Nanobody variants against a response regulator from Bacilli

Target, the response regulator (possibly a single domain of it): MIKTAICDDIPQMADAVEELLIQYNQKLFEASVFYYPQNLIRHMKKTEFDLFILDIEFPNTTGIDLAEVIRKNNLNVPIIFLTNYREYMEDVFKVQTFDYIIKPVTKENFFPVLDRVLRYLDVGEERFIFSYNKKSYSLKLNELVYFEKNRRQVIIHTLNEVYVSNMSTTTILSELNDCFVQVHTSFIVNVKYIKEIGNNFLILKKDNNNSIEVPISRKYKETARDKILMKLRDIV

Starting nanobody, numbered sequentially along the chain: QLQLVESGGGLVQAGGSMRLSCAASGSISAVSMGWHRQAPGKQRELVAAISIKAKKYDDSVKGRFTISRDNTKNTVYLQMNSLKVEDTAVYYCAWVSMLGNEATYWGQGTQVTVSS

The two are predicted to dock like this:
Amino acid sequence: MIKTAICDDIPQMADAVEELLIQYNQKLFEASVFYYPQNLIRHMKKTEFDLFILDIEFPNTTGIDLAEVIRKNNLNVPIIFLTNYREYMEDVFKVQTFDYIIKPVTKENFFPVLDRVLRYLDVGEERFIFSYNKKSYSLKLNELVYFEKNRRQVIIHTLNEVYVSNMSTTTILSELNDCFVQVHTSFIVNVKYIKEIGNNFLILKKDNNNSIEVPISRKYKETARDKILMKLRDIV
Amino acid sequence: QLQLVESGGGLVQAGGSMRLSCAASGSISAVSMGWHRQAPGKQRELVAAISIKAKKYDDSVKGRFTISRDNTKNTVYLQMNSLKVEDTAVYYCAWVSMLGNEATYWGQGTQVTVSS
């Protein structure tokens, strides 16, 4: 559940935002509504929120002032502003705003923002789904280290466990994102775990004590190498 | 990076008036701005603050000082009337969290000296 703080001094607006969160996904968000910024600040001493949805205008302060307080304790939490006015757009950049929505808040302007929030928080729904021995599995893509293909079987190496499935390389790749690169006829790797790139091999690290050498075949050498280096530059 | 530059300070006799200005490098229309002062050997204290809808004053300056702003010039003002020797301090402009009276993005300050 994504713990979400809604702060707006107009109850009708706060209710509308809460209803849109429910319409997006009935079970994904745990919303707390605050009509006064001071009550949100007090509650933050007890609760860590994953998302803030703030109005800008309050009787005795601003939502940007409130966001500055939030940023003193959390530099990365997504903050979304809702406002009637475009004139505040320059001010929201001062507090590392995730997004800025002009009222009225609708499915059309809000749901795309929520999609980006989910991706940012890595609650994302980016999962590798497979079946084996009549069981279905759903694994987070960011926990997958590499795939090892052996004829009709694939060995799925994760941070903690190893899984087996019957899948083609084409089907495996169709369930992955662009952080995964095929480096050999038998190997697909997650760029996140690459620690060293050699001429004909990669070193993958799960943690400080575990490393794995994966070969790079001649067929994939130049394309895979270029794609991996691009991704490592973006990560850094 | 919001940059703030104070001006308008100087020497004034008790009972006199002075206007301080704070020029901001960017928009301040949706943030709360404030004036603080620091007398020699004392801590900085909030004197006045202004938000979108409201103004706030320290009890020691109510009725004598007026905070205002011009958002088209990105400037905040402090009009100081009926000045007292006790008002002698370096005056700083800042972005103020009115929720906790904390301030960020301090200017360099301007000296106000009130002589008897």

All structures and binding effects described here are computed predictions, and none has been measured in a laboratory.

The first mutant is W95K, in the binder's CDR3. W95 lies against target I64, E68, K94 and V95 and hydrogen-bonds to D65. The predicted effect on binding is unfavorable, so the starting design remains the incumbent. The mutant has no reliable modelled pose, but a thin, flexible lysine is probably a poor substitute for a broad, flat side chain.

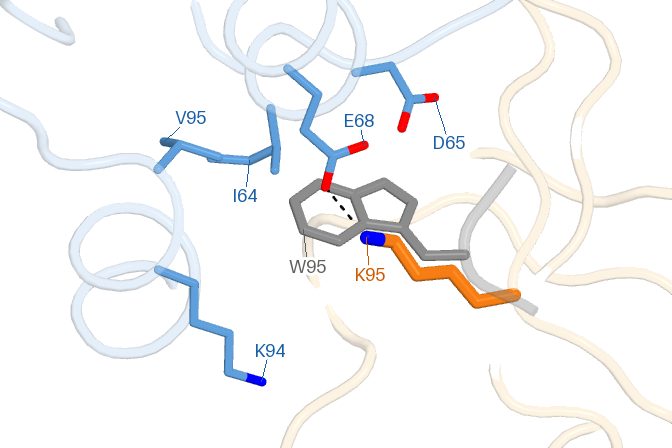
W95K beside target I64, D65, E68, K94 and V95, with the old side chain gray, the new one orange and target residues blue. Only one of the repeated predictions is pictured each time, with dashes for its possible hydrogen bonds; only those that persist from model to model count as bonds in the text.

V31N/L99S replaces two hydrophobic binder residues: V31 in CDR1, which touches target I64, and L99 in CDR3, which sits among target P37, I41, T61 and L66. As I read the prediction, the pair is a loss for binding. No dependable pose emerges. Polar side chains may suit these largely nonpolar surfaces badly, though either replacement could be responsible.

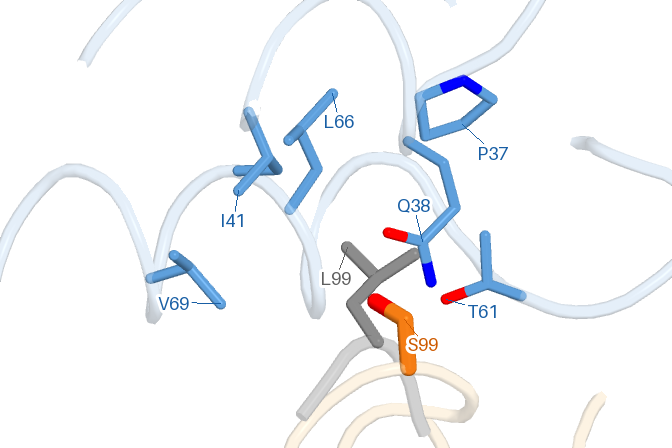
L99S, with the mutant laid onto the earlier design's pose, near target P37, Q38, I41, T61, L66 and V69.

W95S exchanges the binder's ring over target I64, E68, K94 and V95 for a small hydroxyl side chain. It gives a computed affinity below the incumbent's. The binding geometry is uncertain, but serine is probably too short to cover that surface or keep the hydrogen bond to target D65.

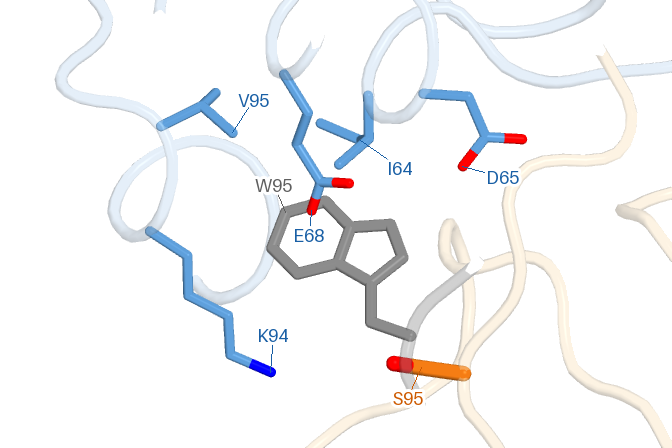
W95S beside target I64, D65, E68, K94 and V95.

S97I changes a CDR3 serine that only grazes target V69. Predicted binding is better than the incumbent's, and the replacement is carried forward. I97 rests against target E68, while binder W95 loses its packing with target V95. The gain may come from covering the carbon stem of the glutamate, which offers nonpolar surface despite its charged tip.

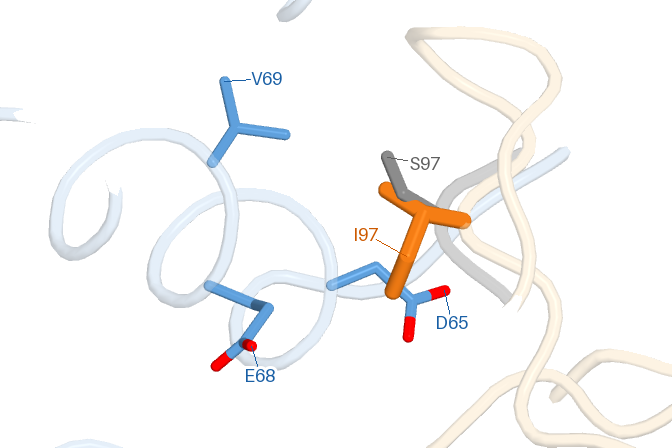
S97I beside target D65, E68 and V69.

A30I/W95R alters two binder loops. A30 in CDR1 fits against target Y88 and D91, with backbone hydrogen bonds to T62 and D91, while W95 now lies on target I64, D65, E68 and K94. In the model, this mutant looks like a far worse binder than the incumbent. It cannot be placed with confidence. Crowding at position 30 is one possible cause, but this mutant alone cannot separate the two replacements.

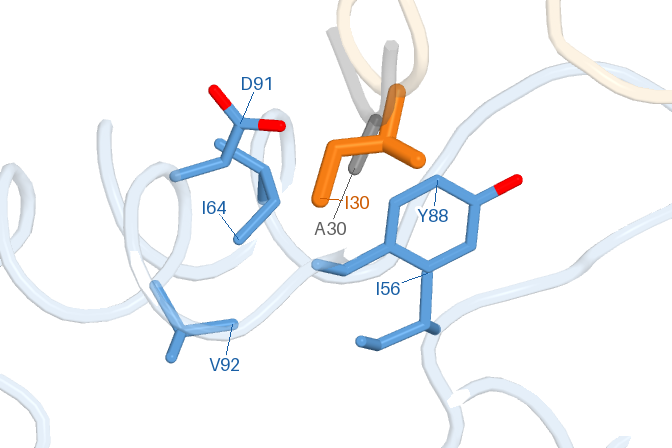
A30I among target I56, I64, Y88, D91 and V92.

W95R by itself removes the same ring, along with its hydrogen bond to target D65. The result is worth a look, because predicted binding hardly moves, and the incumbent keeps W95. R95 forms salt bridges with target D65 and E68, which plausibly make up for the lost packing, while binder K53 slips off target P59. The comparison also points to A30I as the damaging half of the previous pair, at least alongside R95.

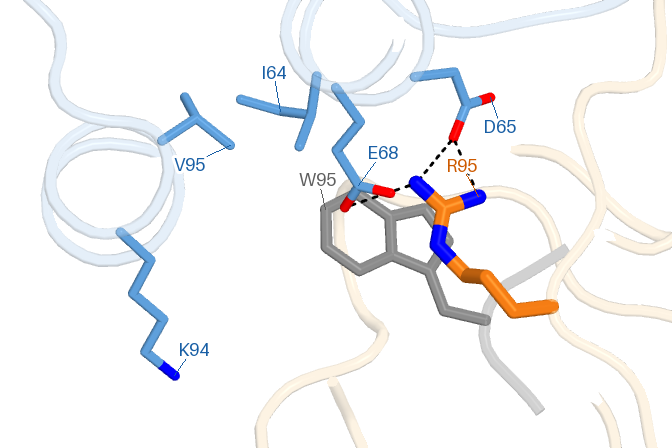
W95R beside target I64, D65, E68, K94 and V95.

W95F puts a smaller aromatic ring where the tryptophan meets target I64, D65, E68 and K94. The calculation rates its effect on binding as strongly unfavorable, and yields no trustworthy pose. Tryptophan and arginine both carry a flat group that can donate a hydrogen bond to target D65. Phenylalanine lacks the donor, and lysine and serine lack the flat group, so the position may need both.

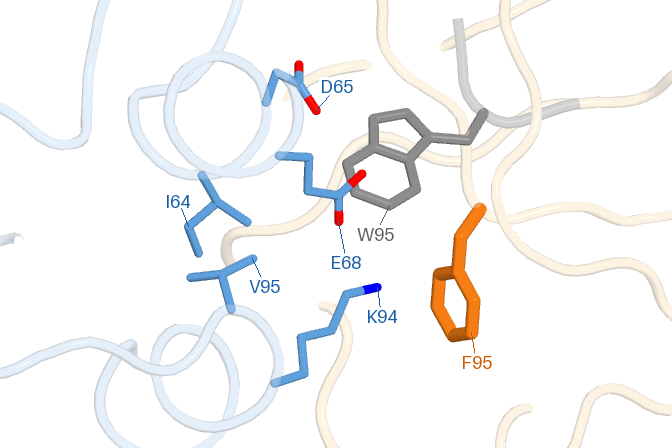
W95F beside target I64, D65, E68, K94 and V95.

I28L/S29I changes neighbors in CDR1, where I28 brushes target D91 and S29 hydrogen-bonds to it. The way I see it, the pair is a predicted gain for binding, and it becomes the incumbent. L28 remains marginal, whereas I29 lies against target E87 and Y88 and has a backbone hydrogen bond to D91. Elsewhere, binder I97 picks up target D65 and binder K53 loses target P59. The added packing at position 29 is the likelier explanation, although neither replacement is tested alone.

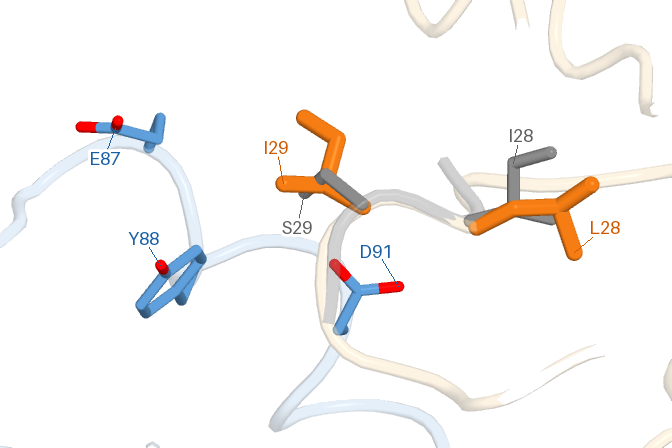
I28L/S29I beside target E87, Y88 and D91.

K53R keeps the positive charge of a CDR2 lysine that leans on target E57. Introduced into the binder, it gives a predicted affinity that is severely compromised. No reliable pose is available to explain so large an effect from a conservative change, but charge alone appears insufficient here.

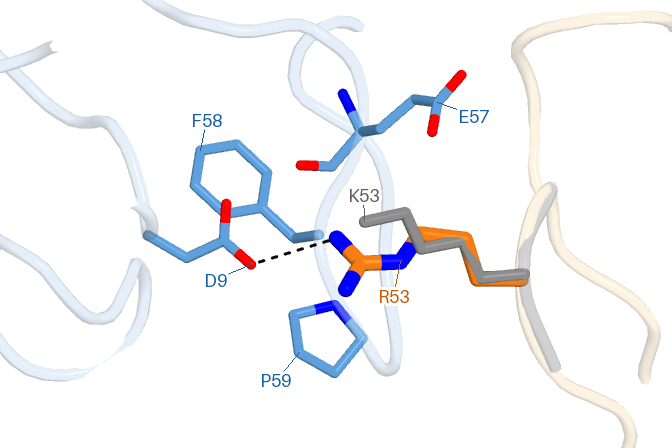
K53R near target D9, E57, F58 and P59.

G100I adds a side chain at a CDR3 position with no consistent target contact. Expected binding is far better than the incumbent's, and the replacement is kept. I100 settles onto target V69 and K72. Binder L99 gains packing with target P37 and a backbone hydrogen bond to Q38, and binder S27 gains a backbone hydrogen bond to target E90. In exchange, W95 and I97 stop packing against target D65, and I97 also leaves target V69. The new isoleucine probably buries nonpolar helix surface that glycine cannot cover, and it may also stiffen the loop.

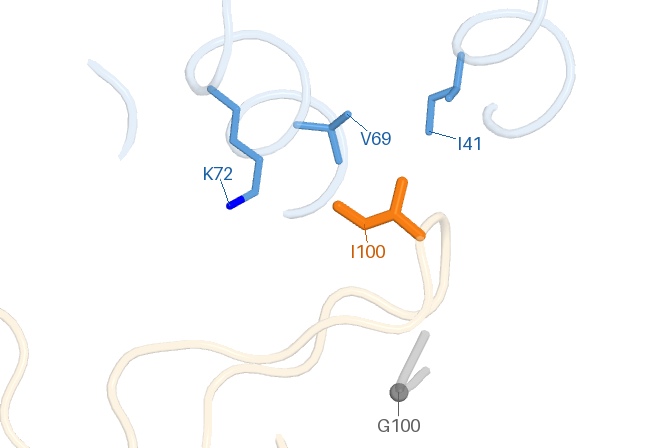
G100I, with the old binder laid onto the new pose, near target I41, V69 and K72.

V31L/W95R replaces two binder residues that share target I64, with W95 also contacting target D65, E68 and K94. This mutant is modelled as a much weaker binder than the incumbent. R95 again forms salt bridges with target D65 and E68, but L31 only skims target T62, I64, D65, E68 and D91. Binder I52 gains target I56, while binder S27 loses its contacts with target E90 and its backbone hydrogen bond to K94. Leucine may be pushing CDR1 out of place. That remains tentative, since the neutral result for W95R comes from an earlier incumbent.

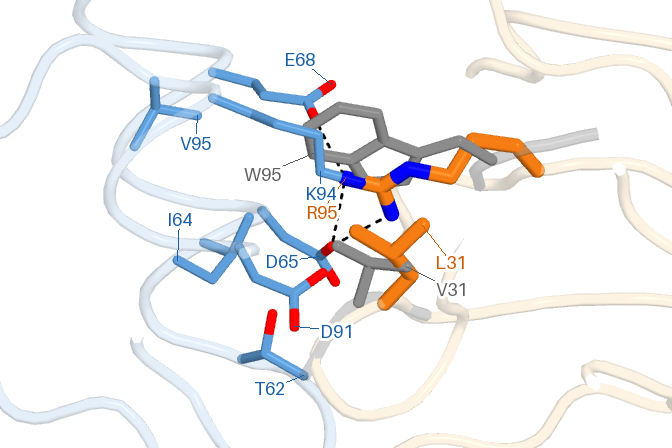
V31L/W95R among target T62, I64, D65, E68, D91, K94 and V95.

V96Y puts a large ring in place of a CDR3 valine that scarcely reaches target D65. It deserves attention because it sharply impairs predicted binding. There is no convincing pose, and the valine's slight contact does not explain the loss. V96 may instead support the shape of the binder's own loop.

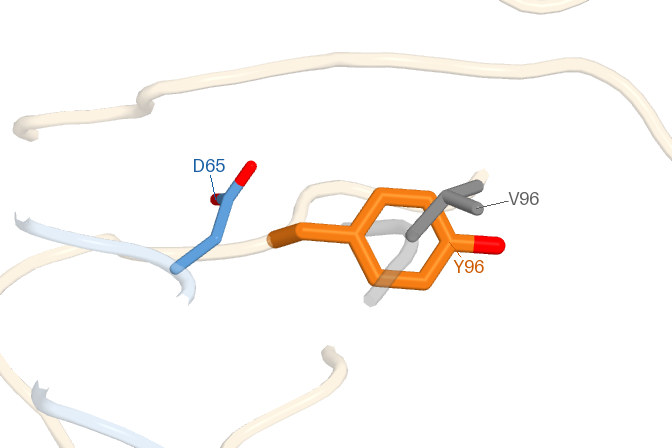
V96Y, with the mutant laid onto the earlier design's pose, near target D65.

L28I/E102D restores the starting residue at a binder position that brushes target D91, and shortens the CDR3 acid that forms a salt bridge with target K72. The computed effect on binding is favorable, and both replacements pass into the incumbent. I28 is still peripheral, and D102 keeps the bridge. Binder K53 gains a salt bridge with target E57, while binder S27 loses its backbone hydrogen bond to target E90. The replaced residues' own contacts do not explain the gain, which may reflect a small shift in how the binder sits.

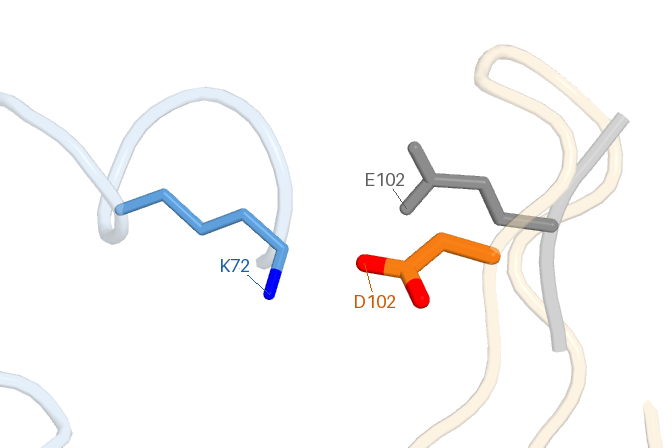
E102D beside target K72.

I52N/K53L changes two CDR2 residues. I52 touches target E57, T62 and Y88, and K53 lies along target E57 and P59 while pairing with the charge of E57. I read the prediction as a heavy loss for binding. No pose is well supported. Giving up a hydrophobic contact and a salt bridge together is a plausible cause, with the share of each unknown.

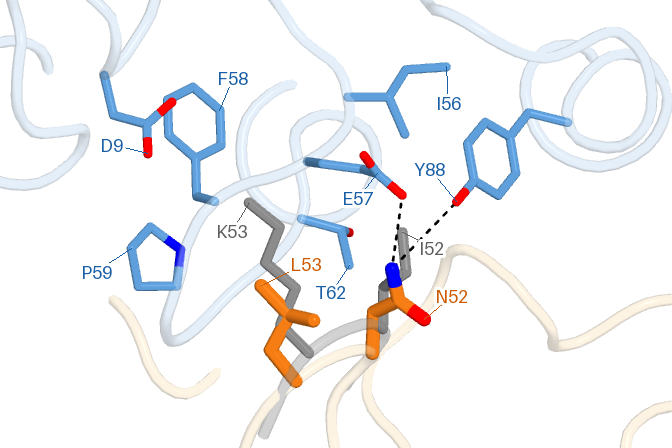
I52N/K53L near target D9, I56, E57, F58, P59, T62 and Y88.

A30V/K53N enlarges the binder alanine next to target T62, Y88 and D91, and replaces the lysine at target E57 and P59 with a short amide. Together they give a greatly reduced predicted affinity, with no dependable pose. Both crowding at position 30 and loss of the lysine's contacts would agree with earlier mutants, so neither can be singled out.

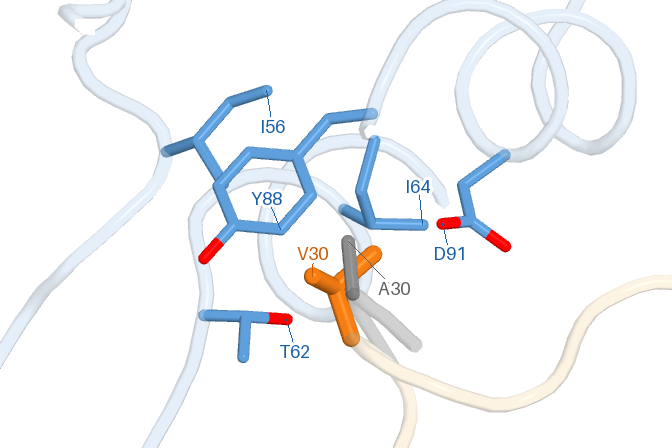
A30V among target I56, T62, I64, Y88 and D91.

I97E places an acid where the binder's isoleucine rests on target E68. Predicted binding is far worse than the incumbent's. The pose is unresolved, but repulsion from target D65 and E68, added to the loss of nonpolar packing, is a reasonable inference.

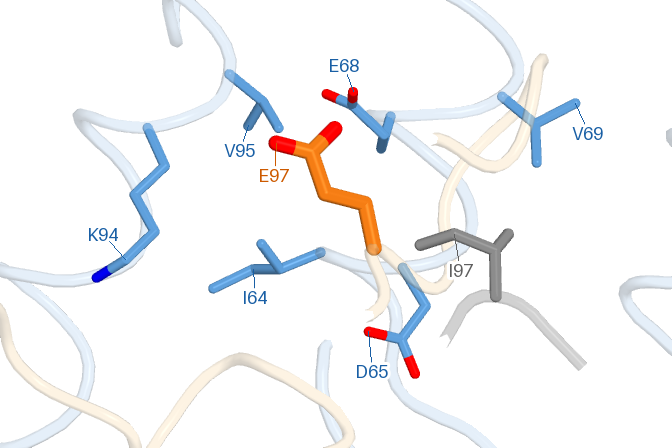
I97E, with the mutant laid onto the earlier design's pose, near target I64, D65, E68, V69, K94 and V95.

The best design overall is the incumbent established by L28I/E102D, which differs from the start by S29I/S97I/G100I/E102D. It is predicted to bind far better than the start, and its interface is modelled with confidence.

Its sequence is: QLQLVESGGGLVQAGGSMRLSCAASGSIIAVSMGWHRQAPGKQRELVAAISIKAKKYDDSVKGRFTISRDNTKNTVYLQMNSLKVEDTAVYYCAWVIMLINDATYWGQGTQVTVSS

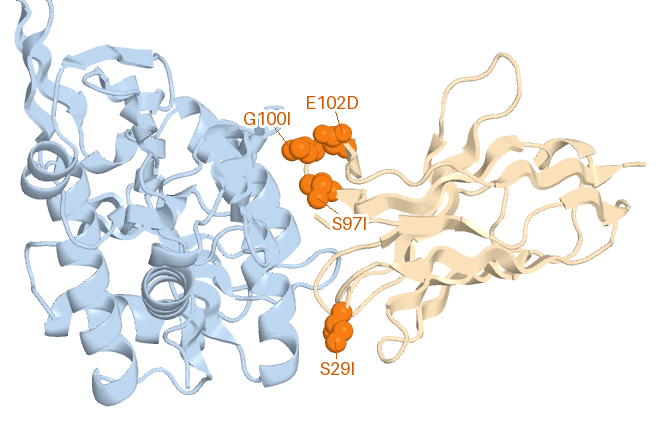
The whole final complex, with the target pale blue, the binder pale orange and the side chains that differ from the start as orange spheres.

Against this target, the predictions favor aliphatic side chains on the helices, supported by a few well-placed polar contacts. In CDR3, that means I97 on target E68, L99 among target P37, I41, T61 and L66, and especially I100 on target V69 and K72, with D102 pairing with the same lysine. Binder position 95 appears to need a large, flat hydrogen-bond donor facing target D65. Tryptophan serves, and arginine matches it in the one background where it is tried alone.

In CDR1, the favored design sets I29 against target Y88, keeps A30 small and holds V31 on target I64, while S27 and S32 hydrogen-bond to target D91 and D65 respectively. In CDR2, it retains hydrophobic I52 and the salt bridge from K53 to target E57.

The predictions argue against lysine, serine or phenylalanine at binder position 95, tyrosine at 96, glutamate at 97 and arginine at 53. Larger side chains at 30 or 31, polar ones at 31, 52 or 99, and uncharged ones at 53 are also disfavored, though that evidence comes from paired replacements.